# Design review: a minibinder for a DUF86 domain-containing protein

The target was a DUF86 domain-containing protein from the TACK group.

Target sequence: MRYSIVLIIESSADLGLYLLRKCFGEEARTYRDVFEKLLRNNVISSETAKGMKSLAFLRNMVVHRYWNVDDEKIYLEAKSNGIQIIEKFIEEVRSHVSKDP

Starting binder sequence: MSEEEIKRIAEEVKKEFKEKGFKKLSEALDYFYDVLLKYKDKSEAELLVRLEVIKELIIENFE

Co-folded model of the target and the binder:
């Protein structure tokens, strides 16, 4: 399933948007906005926000250019870097939630 | 991955989530994280299904 990493990014971003709404009363129009606003609210680090924005850009490339893109190259890059970035994102989010019970 | 397999995995996750009886959002996020770590090197399709179901359950059950 060559596009599973793209959908995992979506699940993670949806959790981020949920937190923005519930904890900060904020909205976001794009996944990039989600990560920027989480950074601004000190939920995630600058490094994690940069990584997640890059994954959102990759997701957009895959969605718009699925038939015209080297799927294997995109998949390998997303798998080797993307999973680790998503792990760090979730770790930082859950750590933030734990501090504010 | 077949529709039947997706449905089976989704039901398995829902049952496990209910049985754990998470009281805090942080505990449910720990579960999401643990599933990510456990399945990240196995089946990406299975990981996707599990995380999406957990995400939906968290949104439905927590603030």

All structures and outcomes below were predicted by computation, and none was checked by experiment.

## 1. L37H

Once L37H was made, the predicted interaction with the target stayed about as it was in the starting design. L37, on the binder's second helix, had rested against target E87, and the histidine formed a hydrogen bond with the same glutamate. A polar contact apparently served about as well as a nonpolar one here. The starting design remained the template, the best design so far and the base for the next variant.

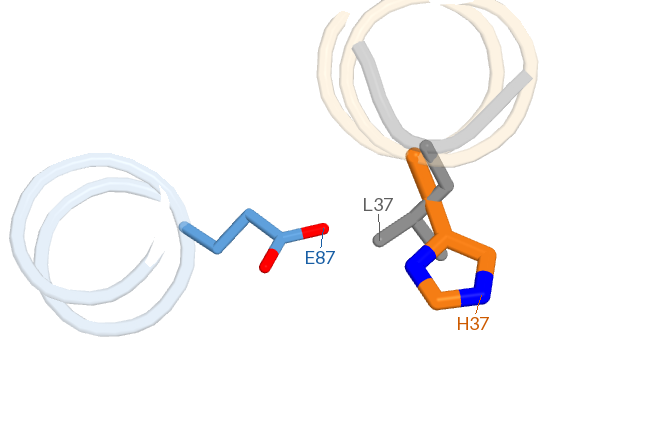
Binder mutation L37H beside target E87, with the old side chain in gray, the new one in orange and the target residue in blue. Only one of the repeated predictions is pictured each time, with dashes for its possible hydrogen bonds; the text counts only contacts that most of the models share.

## 2. D30P

When D30P was applied, contact with the target was predicted to weaken. Binder D30 had lain against target R94 and formed a salt bridge with it, whereas the variant could not be placed reliably. Proline has neither a negative charge nor a backbone amide hydrogen, so it probably both removed the ion pair and disturbed helix 2. The template kept D30.

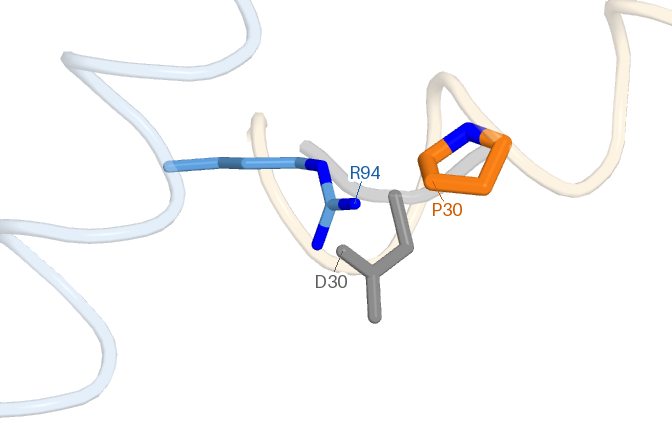
D30P near target R94, with the variant laid onto the template's pose.

## 3. F32M+E52N

Owing to F32M+E52N, the modelled complex strengthened. On binder helix 2, F32 had touched target L15 and I90, while the more flexible methionine touched only I90. On helix 3, N52 preserved the hydrogen bond that E52 had made to target S11 and also met target L7. A shorter, neutral amide may sit more comfortably than a carboxylate beside that leucine.

Elsewhere, binder L47 moved from target I8 to I83, binder L48 reached target S4, and binder I59 reached target D14. Binder L37 and K40 drew away from target E87 and I83, respectively. Neither mutation was tried alone, so the gain belonged to the pair, and both entered the template.

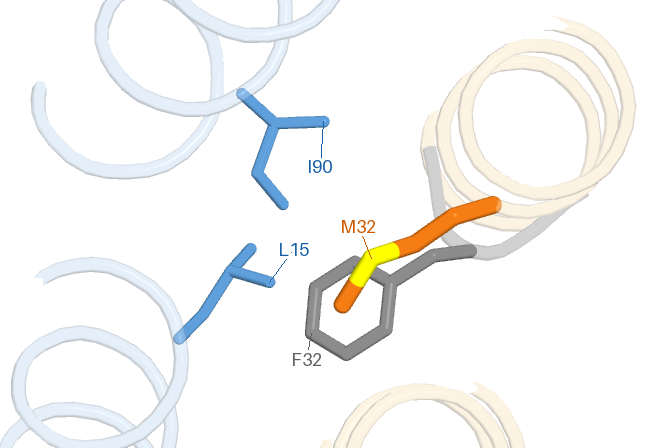
F32M with target L15 and I90.

## 4. K40Y+N52F

For the K40Y+N52F variant, the predicted strength of binding shrank sharply. In the template, binder K40 formed a salt bridge with target E87, and binder N52 touched target L7 while hydrogen bonding to S11. The variant had no dependable binding geometry. Tyrosine cannot supply the positive charge, and phenylalanine is bulky and cannot make that hydrogen bond, so either or both may have been responsible. Neither was kept.

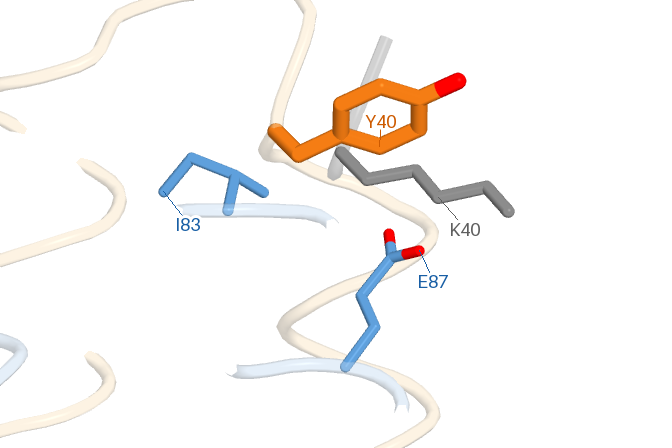
K40Y with target I83 and E87.

## 5. K55R

Once K55R was made, the computed interaction with the target was undermined. K55, on binder helix 3, had packed against target S11 and D14 and formed a salt bridge with D14. Arginine retained the bridge and the S11 contact but lost the packing against D14. Its broad, flat guanidinium group may have fitted this spot less well than lysine's compact amine, despite carrying the same charge. The template kept K55.

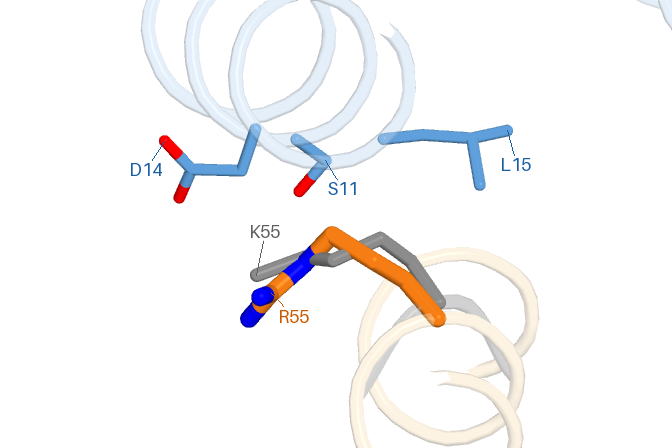
K55R with target S11, D14 and L15.

## 6. L29R

When L29R was applied, the binder's hold on the target was expected to weaken greatly. L29, on binder helix 2, had nestled among target V93, R94 and V97, and no trustworthy pose emerged with arginine in its place. A positive charge would probably be poorly accommodated between valines and next to another arginine. The mutation was dropped.

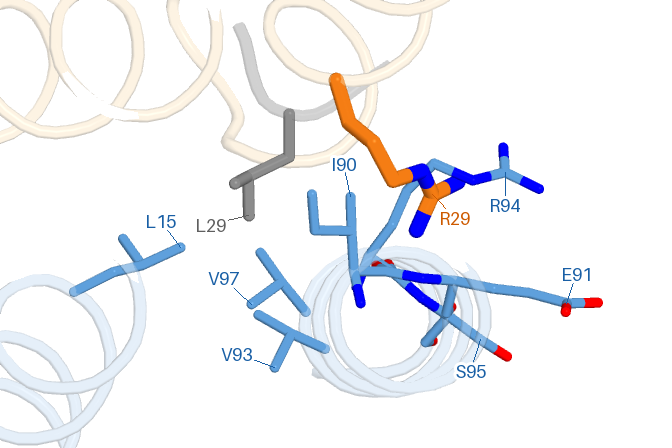
L29R laid onto the template's pose, with nearby target residues including L15, I90, V93, R94 and V97.

## 7. L51A

Owing to L51A, the predicted complex became much weaker. L51, on binder helix 3, had touched target I8, and the alanine variant's position on the target was uncertain. That contact alone hardly explained so large a loss. The leucine may also have supported the packing of the binder's own helices, which a methyl group would do poorly. L51 stayed in the template.

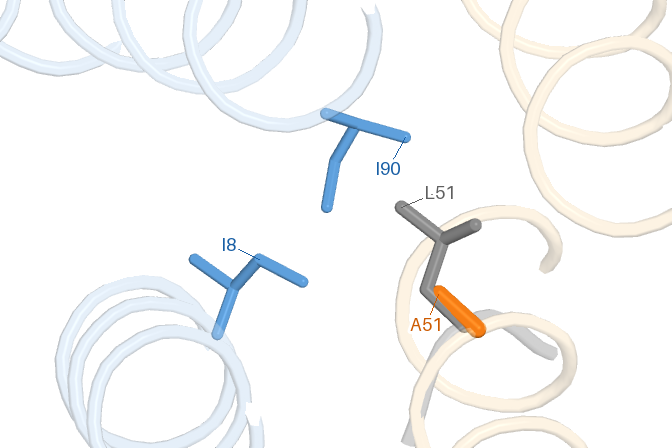
L51A with target I8 and I90.

## 8. L25K

For the L25K variant, the computed strength of binding fell steeply. L25, on binder helix 2, had leaned on target V97, and the lysine variant could not be docked with confidence. As at position 29, the likely cost was placing a charge against a nonpolar surface near the end of the target's last helix. The template was unchanged.

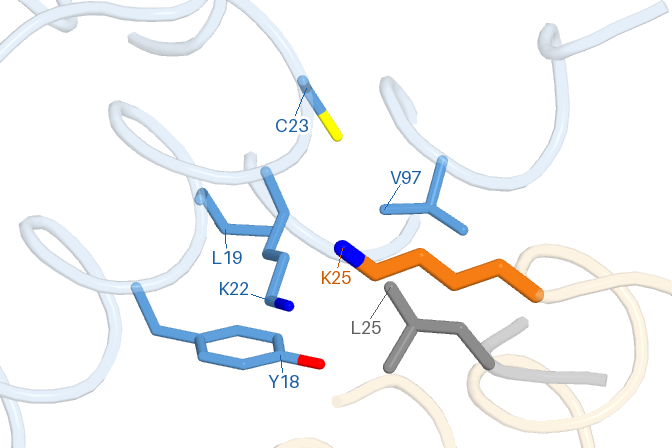
L25K with target Y18, L19, K22, C23 and V97.

## 9. L47Y+L48I

Once L47Y+L48I was made, the modelled interaction was preserved at about the template's level. On binder helix 3, L47 had touched target I83, and the larger tyrosine reached target I8 as well. Binder I48 kept the leucine's contacts with target S4 and I8 and added Y3 and L7. Meanwhile, binder L29 gained target L15, and binder L36 lost target I86. The wider spread of contacts brought no clear benefit, and the pair was not carried forward.

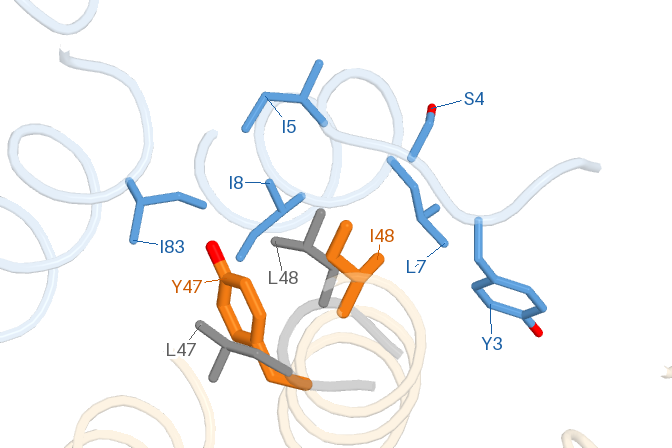
L47Y+L48I with target Y3, S4, I5, L7, I8 and I83.

## 10. F62M

When F62M was applied, contact with the target was predicted to strengthen. Position 62, in the binder's terminal loop, made a backbone hydrogen bond to target Y18 with either side chain. The only new contact was remote, between binder E44 and target K79, so the contacts gave no clear explanation. A flexible methionine may simply have been easier to accommodate than a rigid ring. F62M joined the template.

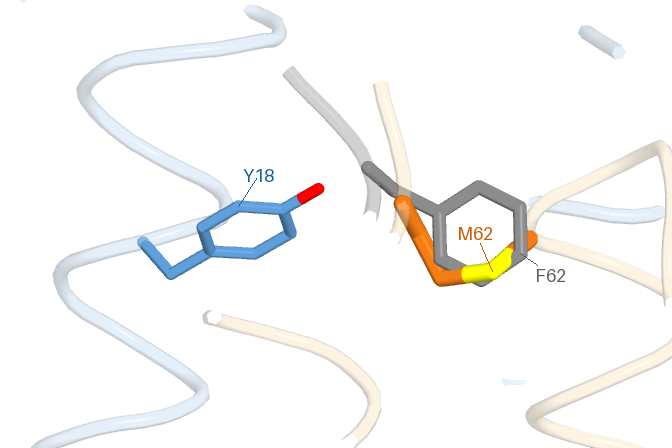
F62M with target Y18.

## 11. L36I

With L36I, the modelled complex stayed about as strong as before. L36, on binder helix 2, had lain against target I86, E87 and I90. Isoleucine held on to E87 and I90 but not I86, and binder E44 lost its packing against target K79. Those lost contacts seemed to matter little, and a branched hydrophobic residue of the same size was tolerated. The template retained L36.

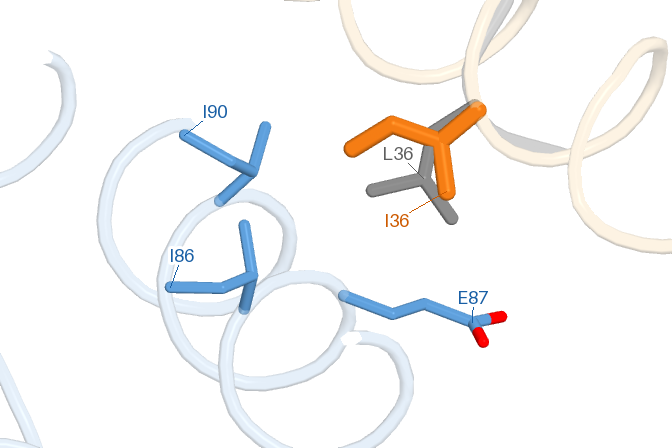
L36I with target I86, E87 and I90.

## 12. M32P

For the M32P variant, the expected strength of binding dropped far below the template's. Binder M32 had packed against target I90, and the proline variant yielded no reliable arrangement of the complex. A proline in the middle of helix 2 probably distorted the backbone presenting binder L29, Y33 and L36, besides shortening the side chain that reached the target. M32 was kept.

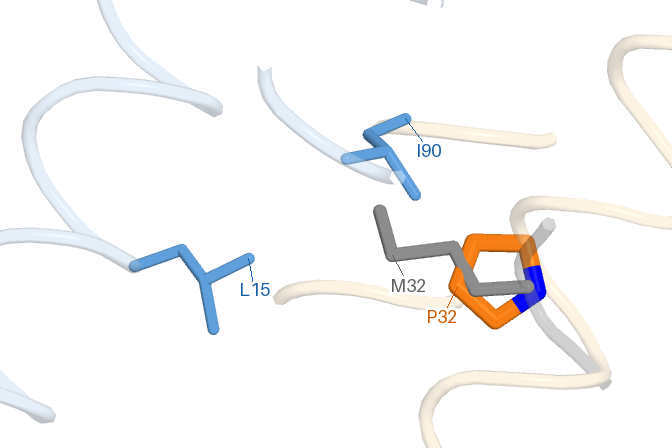
M32P with target L15 and I90.

## 13. K55R

Once K55R was made again, now on the template carrying M62, the predicted interaction weakened. Arginine kept the salt bridge with target D14 and added a hydrogen bond to its contact with target S11. However, it again lost the packing against D14, and binder L36 slipped off target I86. The repeated result suggested that lysine's shape mattered more than an extra hydrogen bond, and K55 stayed.

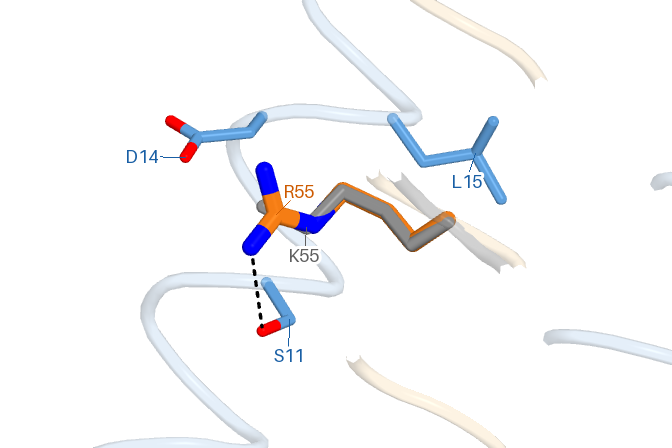
K55R beside target S11, D14 and L15.

## 14. L51S+I59A

When L51S+I59A was applied, binding was predicted to weaken severely. On binder helix 3, L51 had touched target I8, and I59 had lain against target D14 and Y18. With both side chains cut back, no convincing pose was found. Given the result for L51A, the small, polar serine could have been enough to cause the loss, leaving the effect of I59A unresolved. Both mutations were discarded.

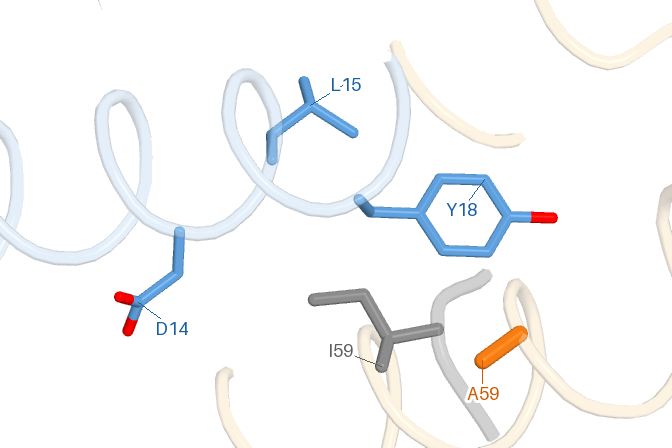
I59A with target D14, L15 and Y18.

## 15. I59R

Owing to I59R, the computed complex weakened greatly. Where binder I59 had packed against target D14 and Y18, arginine only grazed Y18. Binder L29, M32 and L51 also lost their respective contacts with target V93, I90 and I8, although binder L48 gained target L7 and binder I58 gained target Y18. The long, charged side chain probably could not reproduce isoleucine's compact fit against the tyrosine, and the seating of both helices appeared to shift. The template kept I59.

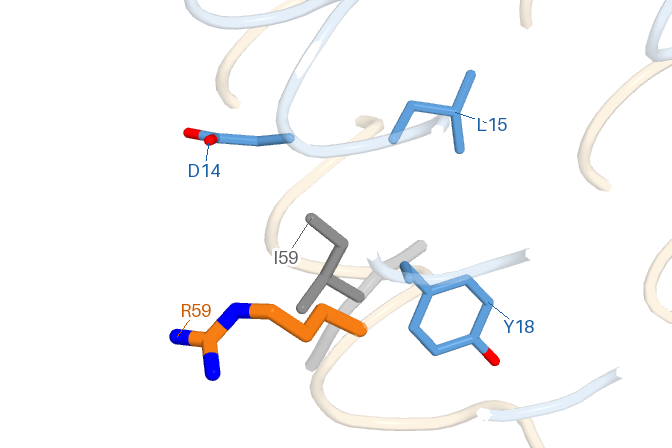
I59R with target D14, L15 and Y18.

## 16. L48A

For the L48A variant, the predicted strength of binding grew by a large margin. L48, on binder helix 3, had touched target S4 and I8. Alanine, although smaller, kept both and met target L7 too. Binder M32, L37 and E44 gained contacts with target L15, E87 and S4, respectively, while binder L51 lost target I8.

The methyl group may have let helix 3 settle closer to the target than leucine allowed, or than isoleucine had in variant 9. A gain that came despite the loss of L51's contact also supported the idea that L51 mattered mainly within the binder. L48A entered the template.

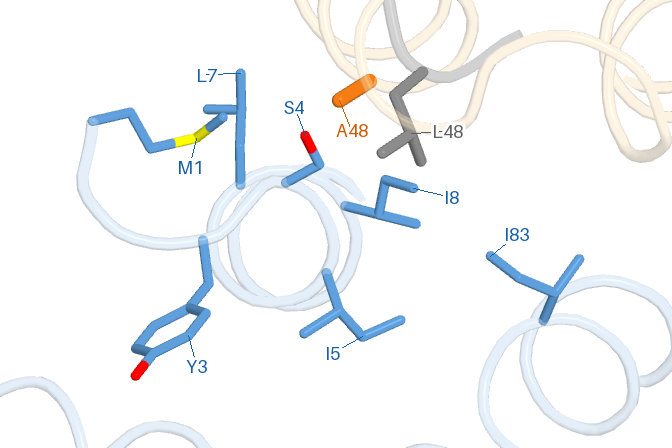
L48A among target residues including Y3, S4, L7 and I8.

## 17. Y33Q+V49F

Once Y33Q+V49F was made, the modelled interaction with the target was weakened. Y33, on binder helix 2, had spread across target I90, E91 and R94, whereas glutamine offered only a hydrogen bond to R94. Binder position 49, on helix 3, scarcely reached target L7 as either valine or phenylalanine. Binder S26 gained target S98, and binder L25 lost target K22. Losing the aromatic ring seemed the likelier cause, but the mutations were not separated, and neither was adopted.

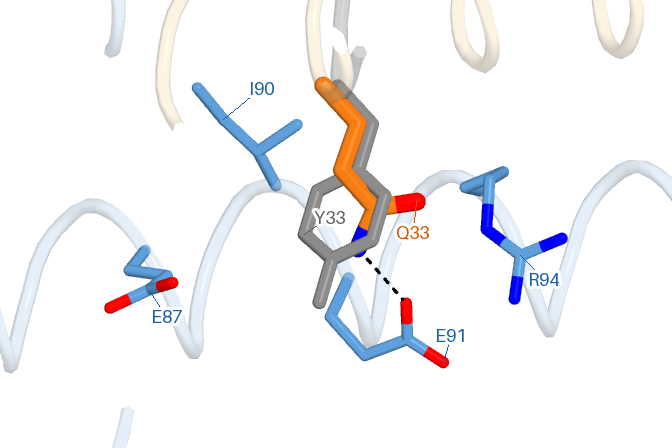
Y33Q with target E87, I90, E91 and R94.

## The final design and what the target wants

The best design carried F32M+L48A+E52N+F62M. It was predicted to bind far better than the starting design, and its interface was modelled with confidence.

Final binder sequence: MSEEEIKRIAEEVKKEFKEKGFKKLSEALDYMYDVLLKYKDKSEAELAVRLNVIKELIIENME

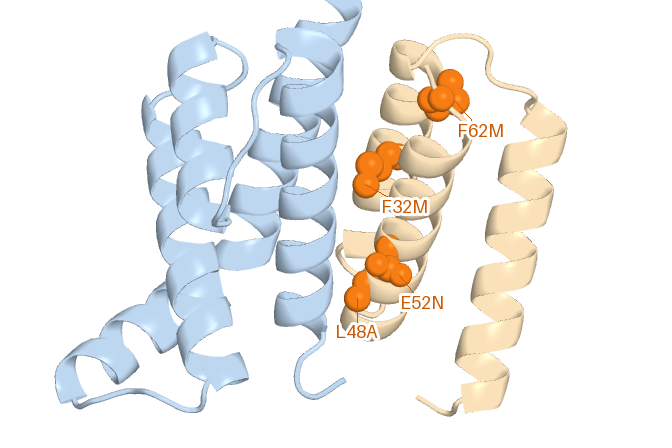
The whole final complex, with the target in pale blue, the binder in pale orange and the side chains that differ from the start as orange spheres.

On binder helix 2, the predictions favored a hydrophobic face: L25 against target V97, L29 against target L15, V93 and V97, M32 against target L15 and I90, and probably an aromatic ring at 33 over target I90, E91 and R94. Salt bridges flanked this face, from binder D30 to target R94 and from binder K40 to target E87, though neither bridge's contribution was isolated. Binder position 36 tolerated isoleucine, and 37 tolerated histidine.

On binder helix 3, they favored a small residue at 48 against target S4, L7 and I8, a full-sized leucine at 51, lysine at 55 for target D14, and a compact hydrophobic residue at 59 against target Y18. Asparagine at 52, hydrogen bonded to target S11, was favored together with binder M32. In the terminal loop, methionine was preferred to phenylalanine at 62.

The predictions argued against proline within helix 2, positive charges at binder positions 25, 29 and 59, small residues at 51, arginine at 55, and the combination of aromatic residues at 40 and 52.